The starting design was a nanobody that sat against a largely helical surface of its target, a DUF6966 domain-containing protein from Actinomyces.

Target sequence: MKYQMTRSLAGVVKDIADLLRDSGIEGESNRFDRLHVWAGSAETASERREVAITVLGLFRGMGSFNDLVIMKDGAVDQAASTRLDALRRQLFESAKQDI

Starting nanobody: EVQLVESGGGLVQAGGSLRLSCAASGFTFSSAIFGWYRQAPGKQRVVVASIFPKGATYYPDSVKGRFTISRDNAKNTVYLQMNSLKPEDTAVYYCAKMDMANLGDDHWGQGTQVTVSS

This is the structural model for those sequences.
């Protein structure tokens, strides 16, 4: 299998931050902006692993990110929520690759 | 126990500068992520700076270019240099040890008042 389905952790985090910002979810967008800075500063495998372990923690909590559904005008924004689901899968796979 | 003690707040004229300090203890300082939050009256607490163990920094656009966060691992101290202050910067400022996976696990001190008069 060719290497082209796993994205960098920093790139996926940036796309999530942008999607959340465009959807008006400022608190979570800010968190992902900070994660993007941190991921981009990781130069060694050990540093990348630390970021990845933290990111995987987002999937284990009963929290706003893992269960987040993007709403617009009181209803599910289907396109944005579908995009977020795809980015969640990419985020999980990218983080797993760095541990 | 985790302790964060802010100092350096006060009253300053618009256009002026202040430097906030945060003395940290009770954990390994050099590996921690720090930041500064501020809370204006009637508003939610928001991040205005973050610093990572290797020195990378984050600022929201509202303060970028005016605020600088730094850390001194030898003194277990975090700083916030605030320049070109505006009345809109009036708030209680909190130093925080940040948990990037769970925001509920952030730890912050008692805060220090910054008041910017026009």
């Amino acid at each position: 299998m060719k290497y082209q389905m796993t994205r960098s952790l920093a790139g996926v985090v940036k796309d999530i931050a942008d999607l959340l910002r465009d959807s008006g979810i400022e608190g979570e967008s800010n968190r992902f902006d900070r994660l993007h800075v941190w991921a981009g500063s990781a130069e060694t495998a050990s540093e990348r692993r630390e970021v990845a372990i933290t990111v995987l923690g987002l999937f284990r909590g009963m929290g706003s990110f893992n269960d987040l559904v993007i709403m617009k005008d009181g209803a599910v924004d289907q396109a944005a929520s579908t995009r977020l689901d795809a980015l969640r899968r990419q985020l999980f796979e990218s983080a797993k690759q760095d541990i | 126990e985790v302790q964060l003690v802010e100092s350096g707040g006060g009253l300053v004229q618009a256009g002026g500068s202040l430097r906030l300090s945060c003395a940290a203890s009770g954990f390994t300082f050099s590996s921690a992520i720090f930041g500064w939050y501020r809370q204006a009256p009637g508003k939610q607490r928001v991040v205005v700076a973050s610093i990572f163990p290797k020195g990378a920094t984050y600022y929201p656009d509202s303060v970028k270019g005016r605020f600088t966060i730094s850390r001194d691992n030898a003194k277990n101290t975090v700083y916030l240099q605030m320049n070109s202050l505006k009345p809109e910067d009036t708030a209680v400022y909190y130093c925080a040890k940040m948990d990037m996976a769970n925001l509920g696990d952030d730890h912050w001190g008692q805060g220090t008042q910054v008041t910017v008069s026009s």

All structures and binding outcomes described here came from computation, not measurement. Residues are numbered sequentially along each chain, without an antibody numbering scheme.

Much of the nanobody gathered around the target's R34, which touched framework V47, CDR2 residues S50, F52 and Y58, and CDR3 residue M100. The binder's I33, in CDR1, joined F52 against target W38, while its K54 paired with target E47. Further along CDR3, A101 and L103 met target R31.

The first step was Y58->I in the binder's CDR2. The tyrosine had hydrogen-bonded to target N30 and lain against D33, R34 and V37. The variant was predicted to bind far worse, and the starting design remained the running best. No reliable bound arrangement emerged. A short, branched isoleucine probably could not replace the reach, flat ring and hydroxyl of tyrosine.

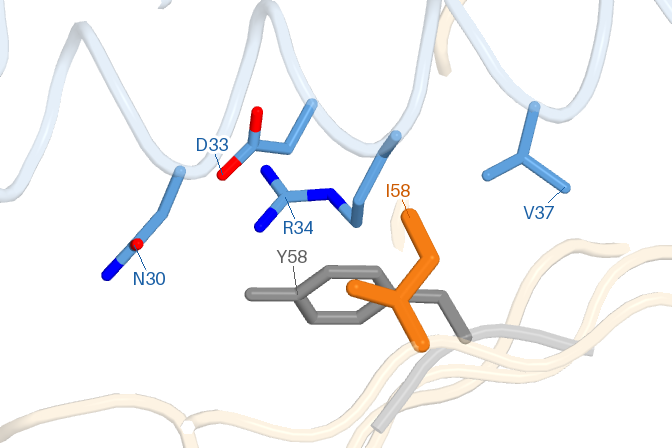
Y58->I is shown with the old side chain in gray, the new one in orange, and target N30, D33, R34 and V37 in blue. Dashes in these pictures mark polar contacts in a single prediction; the text goes by what most predictions agree on, which may be fewer bonds.

Next came A101->V in CDR3, where alanine touched target T54 and made a backbone hydrogen bond to R31. Predicted binding was far worse, and the mutation was dropped. Valine touched target T54 and G57, but the hydrogen bond disappeared, as did the contact between binder V47 and target R34. The extra bulk may have pushed the loop out of position.

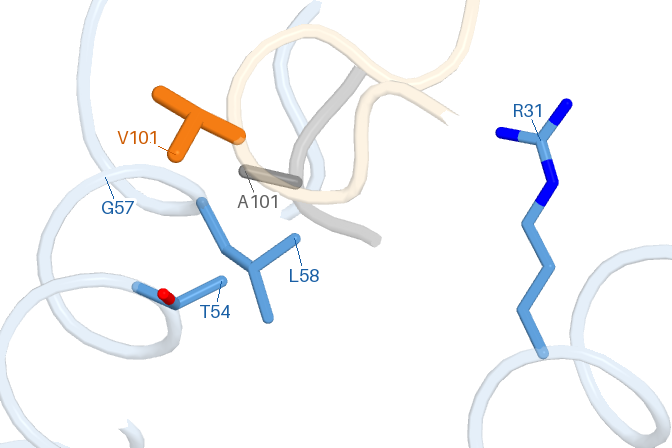
A101->V is shown beside target R31, T54, G57 and L58.

The third step combined F52->Y, K54->L and N102->L. In the running best, F52 rested against target R34, V37 and W38, K54 formed a salt bridge with E47, and N102 grazed R31. This combination was predicted to bind far worse and was discarded. It could not be placed on the target with confidence, so no contacts pointed to the mutation responsible.

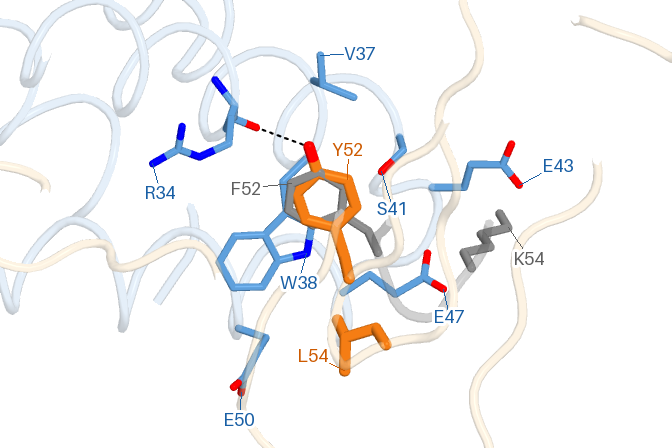
F52->Y and K54->L appear with target residues including R34, V37, W38 and E47.

M100->F changed a CDR3 methionine that lay against target R34 and L35. The variant was predicted to bind worse, so methionine stayed. Phenylalanine contacted target W38 and T54 instead, while binder Y37 gained a hydrogen bond to target R34 and binder L103 reached target L58. These gains apparently did not make up for leaving the original site, which may suit an aliphatic chain better than a rigid ring.

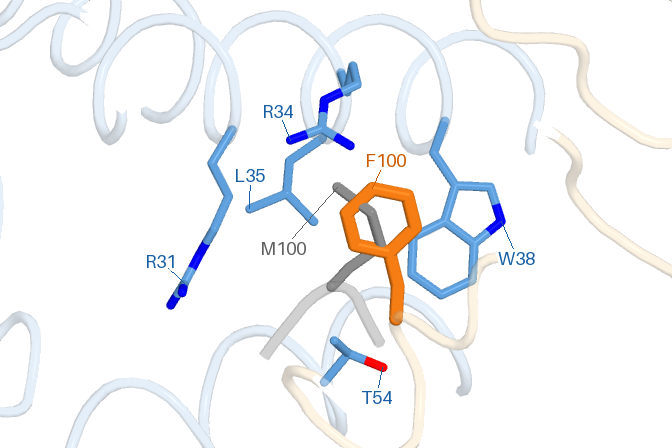
M100->F is drawn among target R31, R34, L35, W38 and T54.

The fifth step altered CDR2 with S50->R, F52->M and Y58->D. All three original residues touched target R34, with F52 also reaching W38 and Y58 bonding to N30. The result was computed to bind far worse and was set aside. No dependable complex was obtained. Removing both rings and placing an arginine near the target's own were plausible causes, though their effects could not be separated.

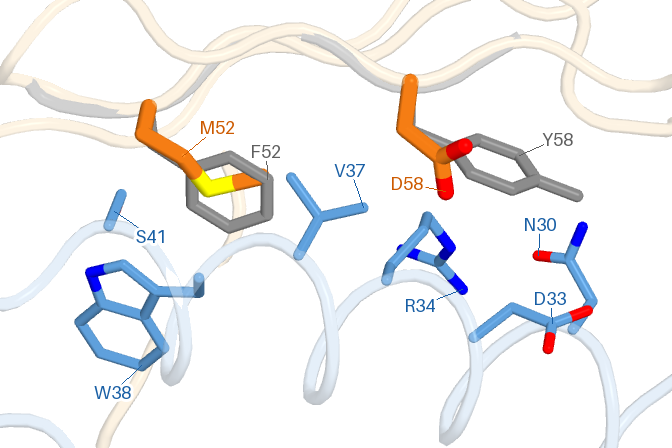
Y58->D and F52->M are laid onto the earlier design's pose, near target residues including N30, R34, V37 and W38.

F52->V, T57->W and L103->A were then tried together. The phenylalanine had covered target R34, V37 and W38, the threonine had brushed V37, and the leucine had leaned on R31. Binding was predicted to be far worse, leaving the running best unchanged. The variant's placement was uncertain. Lost packing at binder positions 52 and 103 could have contributed, as could added bulk at 57.

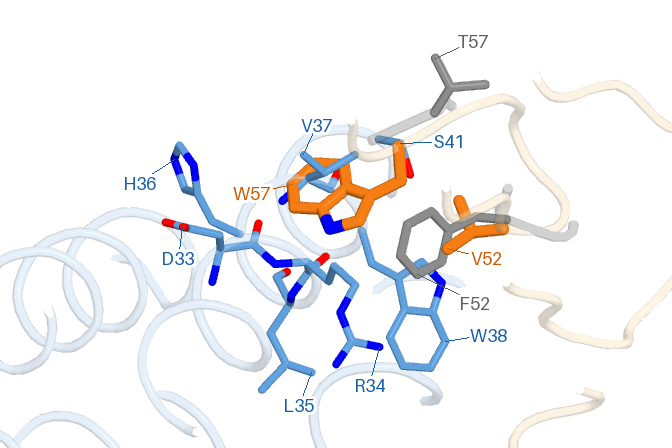
T57->W and F52->V are overlaid on the earlier design's pose, with target residues including R34, V37 and W38.

The seventh step, Y58->N, returned to the binder tyrosine that bonded to target N30 and lay along D33, R34 and V37. The variant was predicted to bind far worse and was not kept. It found no convincing position on the target. Asparagine can form hydrogen bonds, but it probably lacked the length and packing surface needed here.

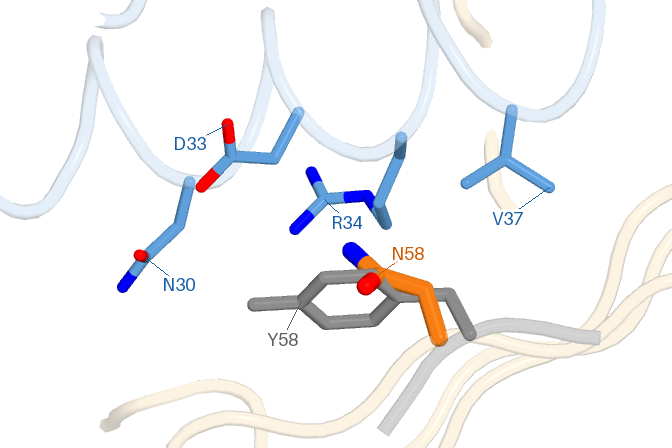
Y58->N is shown against target N30, D33, R34 and V37.

M98->E replaced a CDR3 methionine that only skimmed target R34. This design was predicted to bind better and became the running best. Glutamate formed a salt bridge with R34, and the binder's framework Y37 gained a hydrogen bond to the same arginine. Binder M100 also gained a backbone hydrogen bond to target R31. The likely benefit was that a marginal nonpolar contact had become a complementary charge pair at the center of the interface.

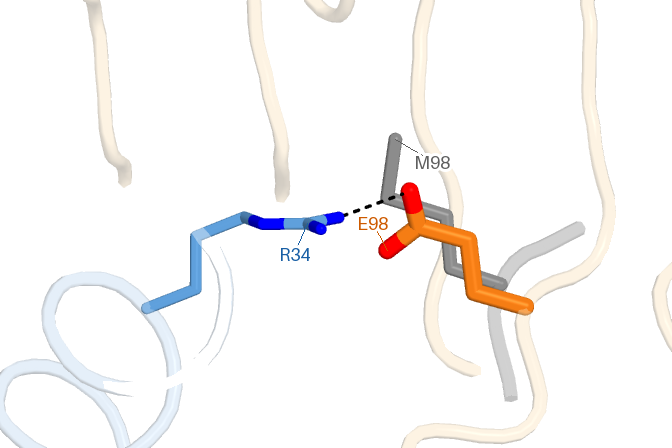
M98->E is shown next to target R34.

With E98 carried forward, the ninth step made P53->V in CDR2, where proline lightly touched target W38. Predicted binding was worse, and proline was retained. Valine made no persistent contact with the target. So small a change in contacts explained little, though proline's constrained backbone may have helped to shape the loop.

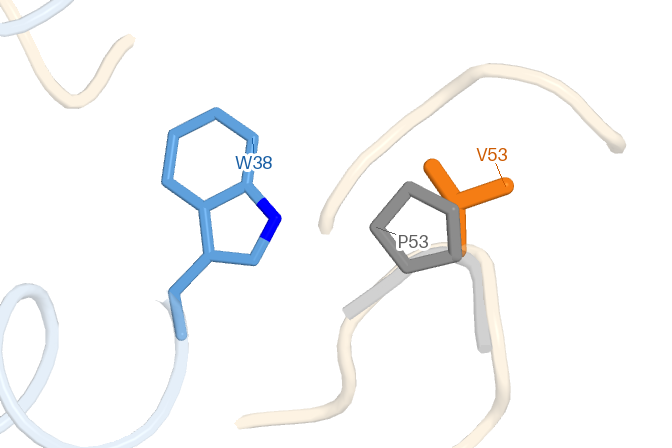
P53->V appears beside target W38.

T57->Y enlarged a CDR2 residue that had only glancing contact with target V37. The variant was predicted to bind about as well as the running best, which kept its threonine. Tyrosine likewise only brushed V37, suggesting that this position lay at the rim, where a larger side chain had little to engage.

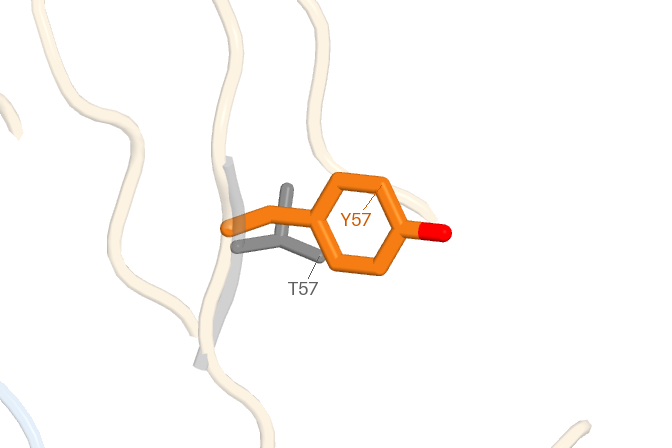
T57->Y is shown with no target residue close enough to be drawn.

The eleventh step joined F52->G, K54->H and A101->N. Beforehand, F52 lay against target R34, V37 and W38, K54 was paired with target E47, and A101 touched target T54 and G57. The variant was predicted to bind far worse and was rejected. No trustworthy bound structure resulted, and with both CDR2 and CDR3 altered, the loss could not be traced to one site.

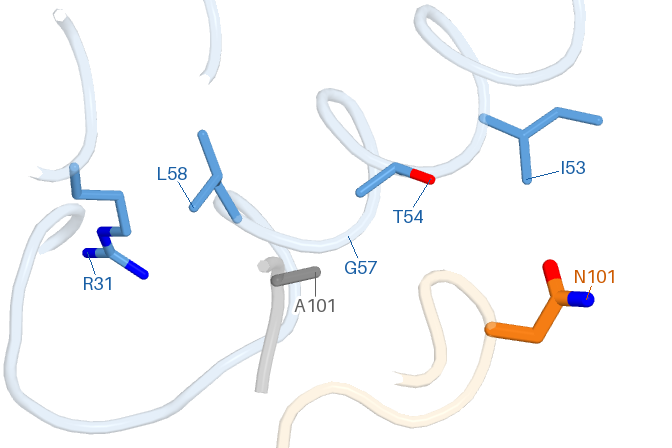
A101->N is laid onto the earlier design's pose, among target R31, I53, T54, G57 and L58.

E98->M, M100->L and G104->A followed, all in CDR3. E98 had held the salt bridge to target R34, M100 had touched R34 and L35 and bonded through its backbone to R31, and G104 had no lasting contact. Modelled binding was far worse, so none was adopted. The restored methionine touched R34 without the charge pair, L100 only grazed target W38 and T54, and A104 brushed R31. Binder V47 and L103 found new contacts, but I33 left target W38, Y58 lost its bond to target N30, and A101 left target T54. The interface seemed to have shifted, perhaps in part because the salt bridge no longer anchored it.

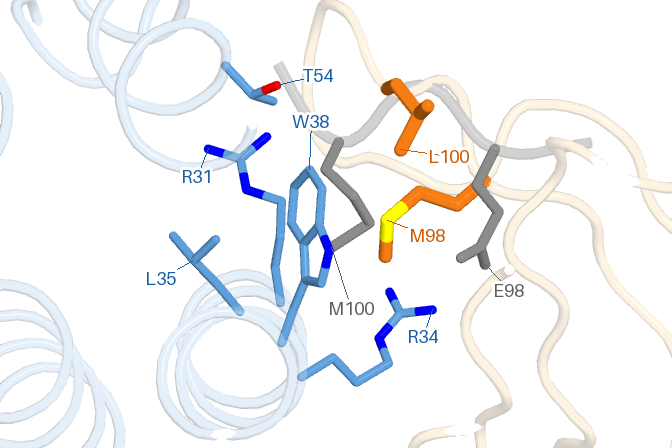
M100->L and E98->M are drawn with target R31, R34, L35, W38 and T54.

The thirteenth step was Y58->Q, at the binder tyrosine that still bonded to target N30 and rested on D33, R34 and V37. The glutamine variant was predicted to bind far worse, and tyrosine stayed. No reliable complex emerged. Together with the isoleucine and asparagine results, this suggested that neither hydrophobicity nor a polar tip alone could stand in for a ring bearing a hydroxyl.

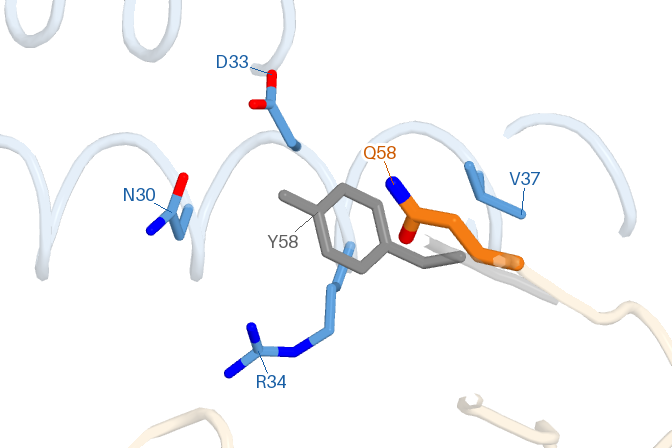
Y58->Q appears alongside target N30, D33, R34 and V37.

K54->N exchanged the CDR2 lysine that lay against target E47 and formed a salt bridge with it. The design was predicted to bind better and took over as the running best. Asparagine still touched E47 and added a hydrogen bond to target S41. Binder P53 settled against target W38 and E50, and binder L103 reached target E28. Packing was lost between binder S50 and target R34, binder Y58 and target D33, and binder A101 and target T54. The shorter side chain may have let CDR2 sit closer, with a hydrogen bond worth more here than a flexible lysine's charge pair.

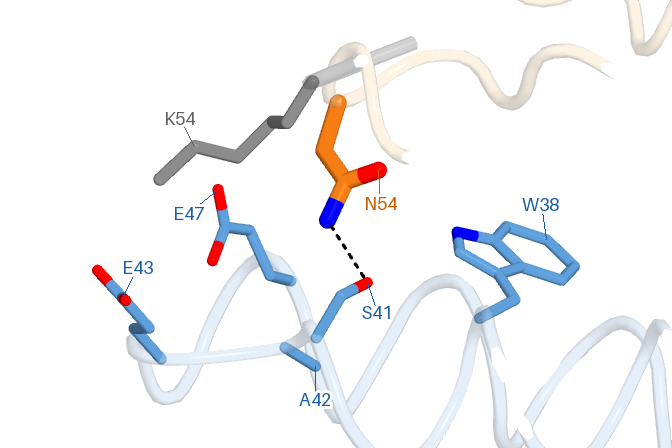
K54->N is shown with target W38, S41, A42, E43 and E47.

On the design carrying N54 and E98, the fifteenth step introduced M100->L, L103->P and G104->A. M100 then touched target R31, R34 and L35, L103 touched E28 and R31, and G104 skimmed R31. Predicted binding was better, and all three mutations entered the running best. L100 lay against target R34 and L35 with a backbone hydrogen bond to R31, P103 rested on R31, and A104 had no stable contact. Binder F52 and A101 regained target V37 and T54, respectively, while binder S50 lost a hydrogen bond to target R34. Proline and alanine may have stiffened CDR3 in a suitable shape, although no mutation was tested alone. M100->L and G104->A had also appeared in the twelfth step, so their value evidently had to be judged with the surrounding sequence.

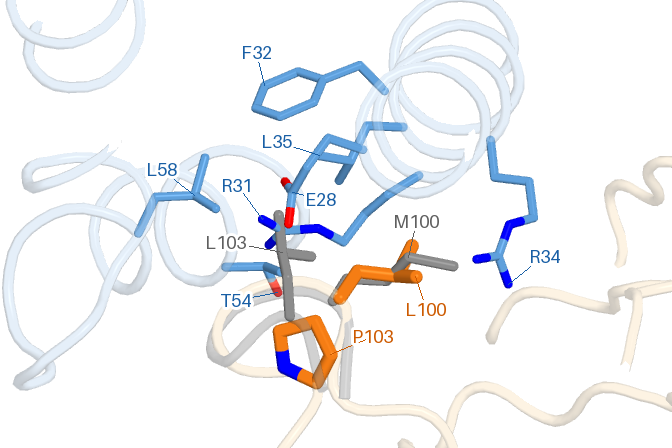
M100->L and L103->P appear among target residues including E28, R31, R34 and L35.

F52->I, N54->G and L100->P came next. F52 had lain over target R34, V37 and W38, while N54 had touched E47 and bonded to both the side chain and backbone of S41. L100 had engaged target R31, R34 and L35. The variant was predicted to bind far worse and was not carried forward. Its position on the target was unresolved. Possible causes included the missing ring, the missing amide side chain and proline's lack of a backbone NH.

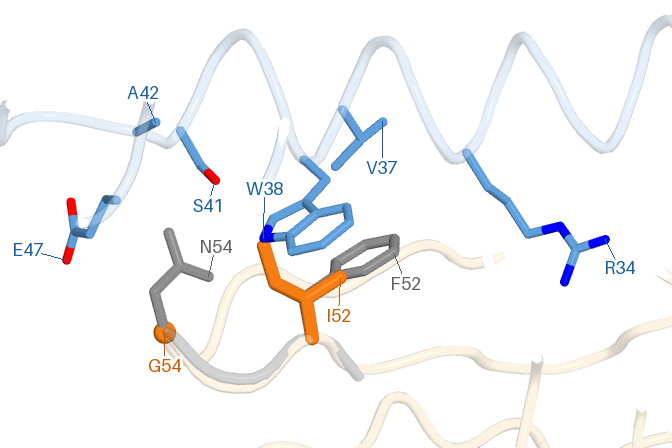
F52->I and N54->G are overlaid on the earlier design's pose, near target residues including R34, W38, S41 and E47.

The seventeenth step combined F52->R, Y58->L and N102->L. F52 had contacted target R34, V37 and W38, Y58 had bonded to N30 and touched R34, and N102 had grazed target R31 and G57. This set was predicted to bind far worse, and the running best stood. No credible bound arrangement was found. As in the fifth step, both rings had gone and a positive charge had been added near R34, either of which might have contributed.

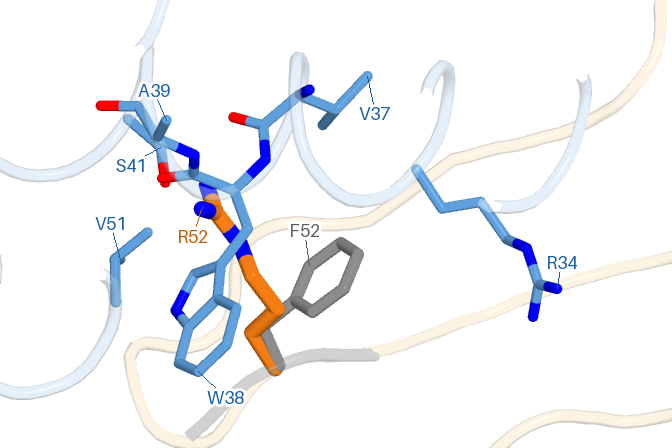
F52->R is laid onto the earlier design's pose, with target residues including R34, V37, W38 and S41.

The best design overall was the one from the fifteenth step, carrying K54->N, M98->E, M100->L, L103->P and G104->A. It was predicted to bind far better than the starting nanobody, and its interface was modelled with confidence.

Final nanobody: EVQLVESGGGLVQAGGSLRLSCAASGFTFSSAIFGWYRQAPGKQRVVVASIFPNGATYYPDSVKGRFTISRDNAKNTVYLQMNSLKPEDTAVYYCAKEDLANPADDHWGQGTQVTVSS

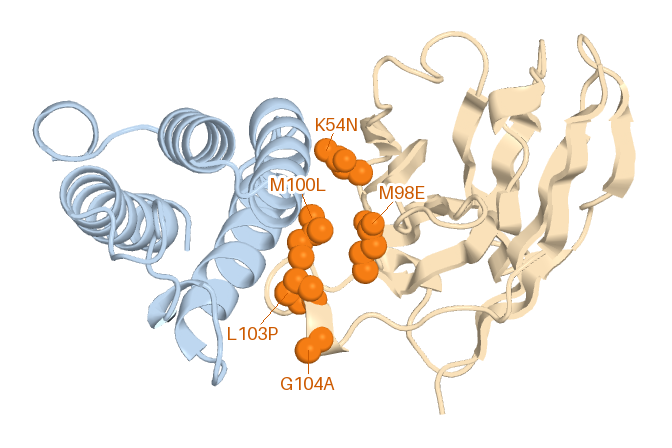
The whole final complex is shown with the target in pale blue, the binder in pale orange, and the side chains that differ from the start as orange spheres.

The predictions favored a binder that surrounded target R34 with both polar and nonpolar partners: glutamate at 98 for the charge, Y37 for a hydrogen bond, and F52, Y58 and an aliphatic residue at 100 for packing. In CDR2 they favored tyrosine at 58 to reach target N30, asparagine at 54 to bond with target S41, and proline at 53 to join binder I33 and F52 against target W38. In CDR3 they favored a small alanine at 101 against target T54 and G57, with target R31 held by backbone hydrogen bonds from binder positions 100 and 101 and by contact with P103.

The changes to avoid, by the same predictions, were an aliphatic or amide side chain at binder position 58, valine at 53 or 101, and phenylalanine at 100. Every variant lacking F52 was also predicted to bind far worse, which argued for keeping that ring, although it was only ever changed together with other residues.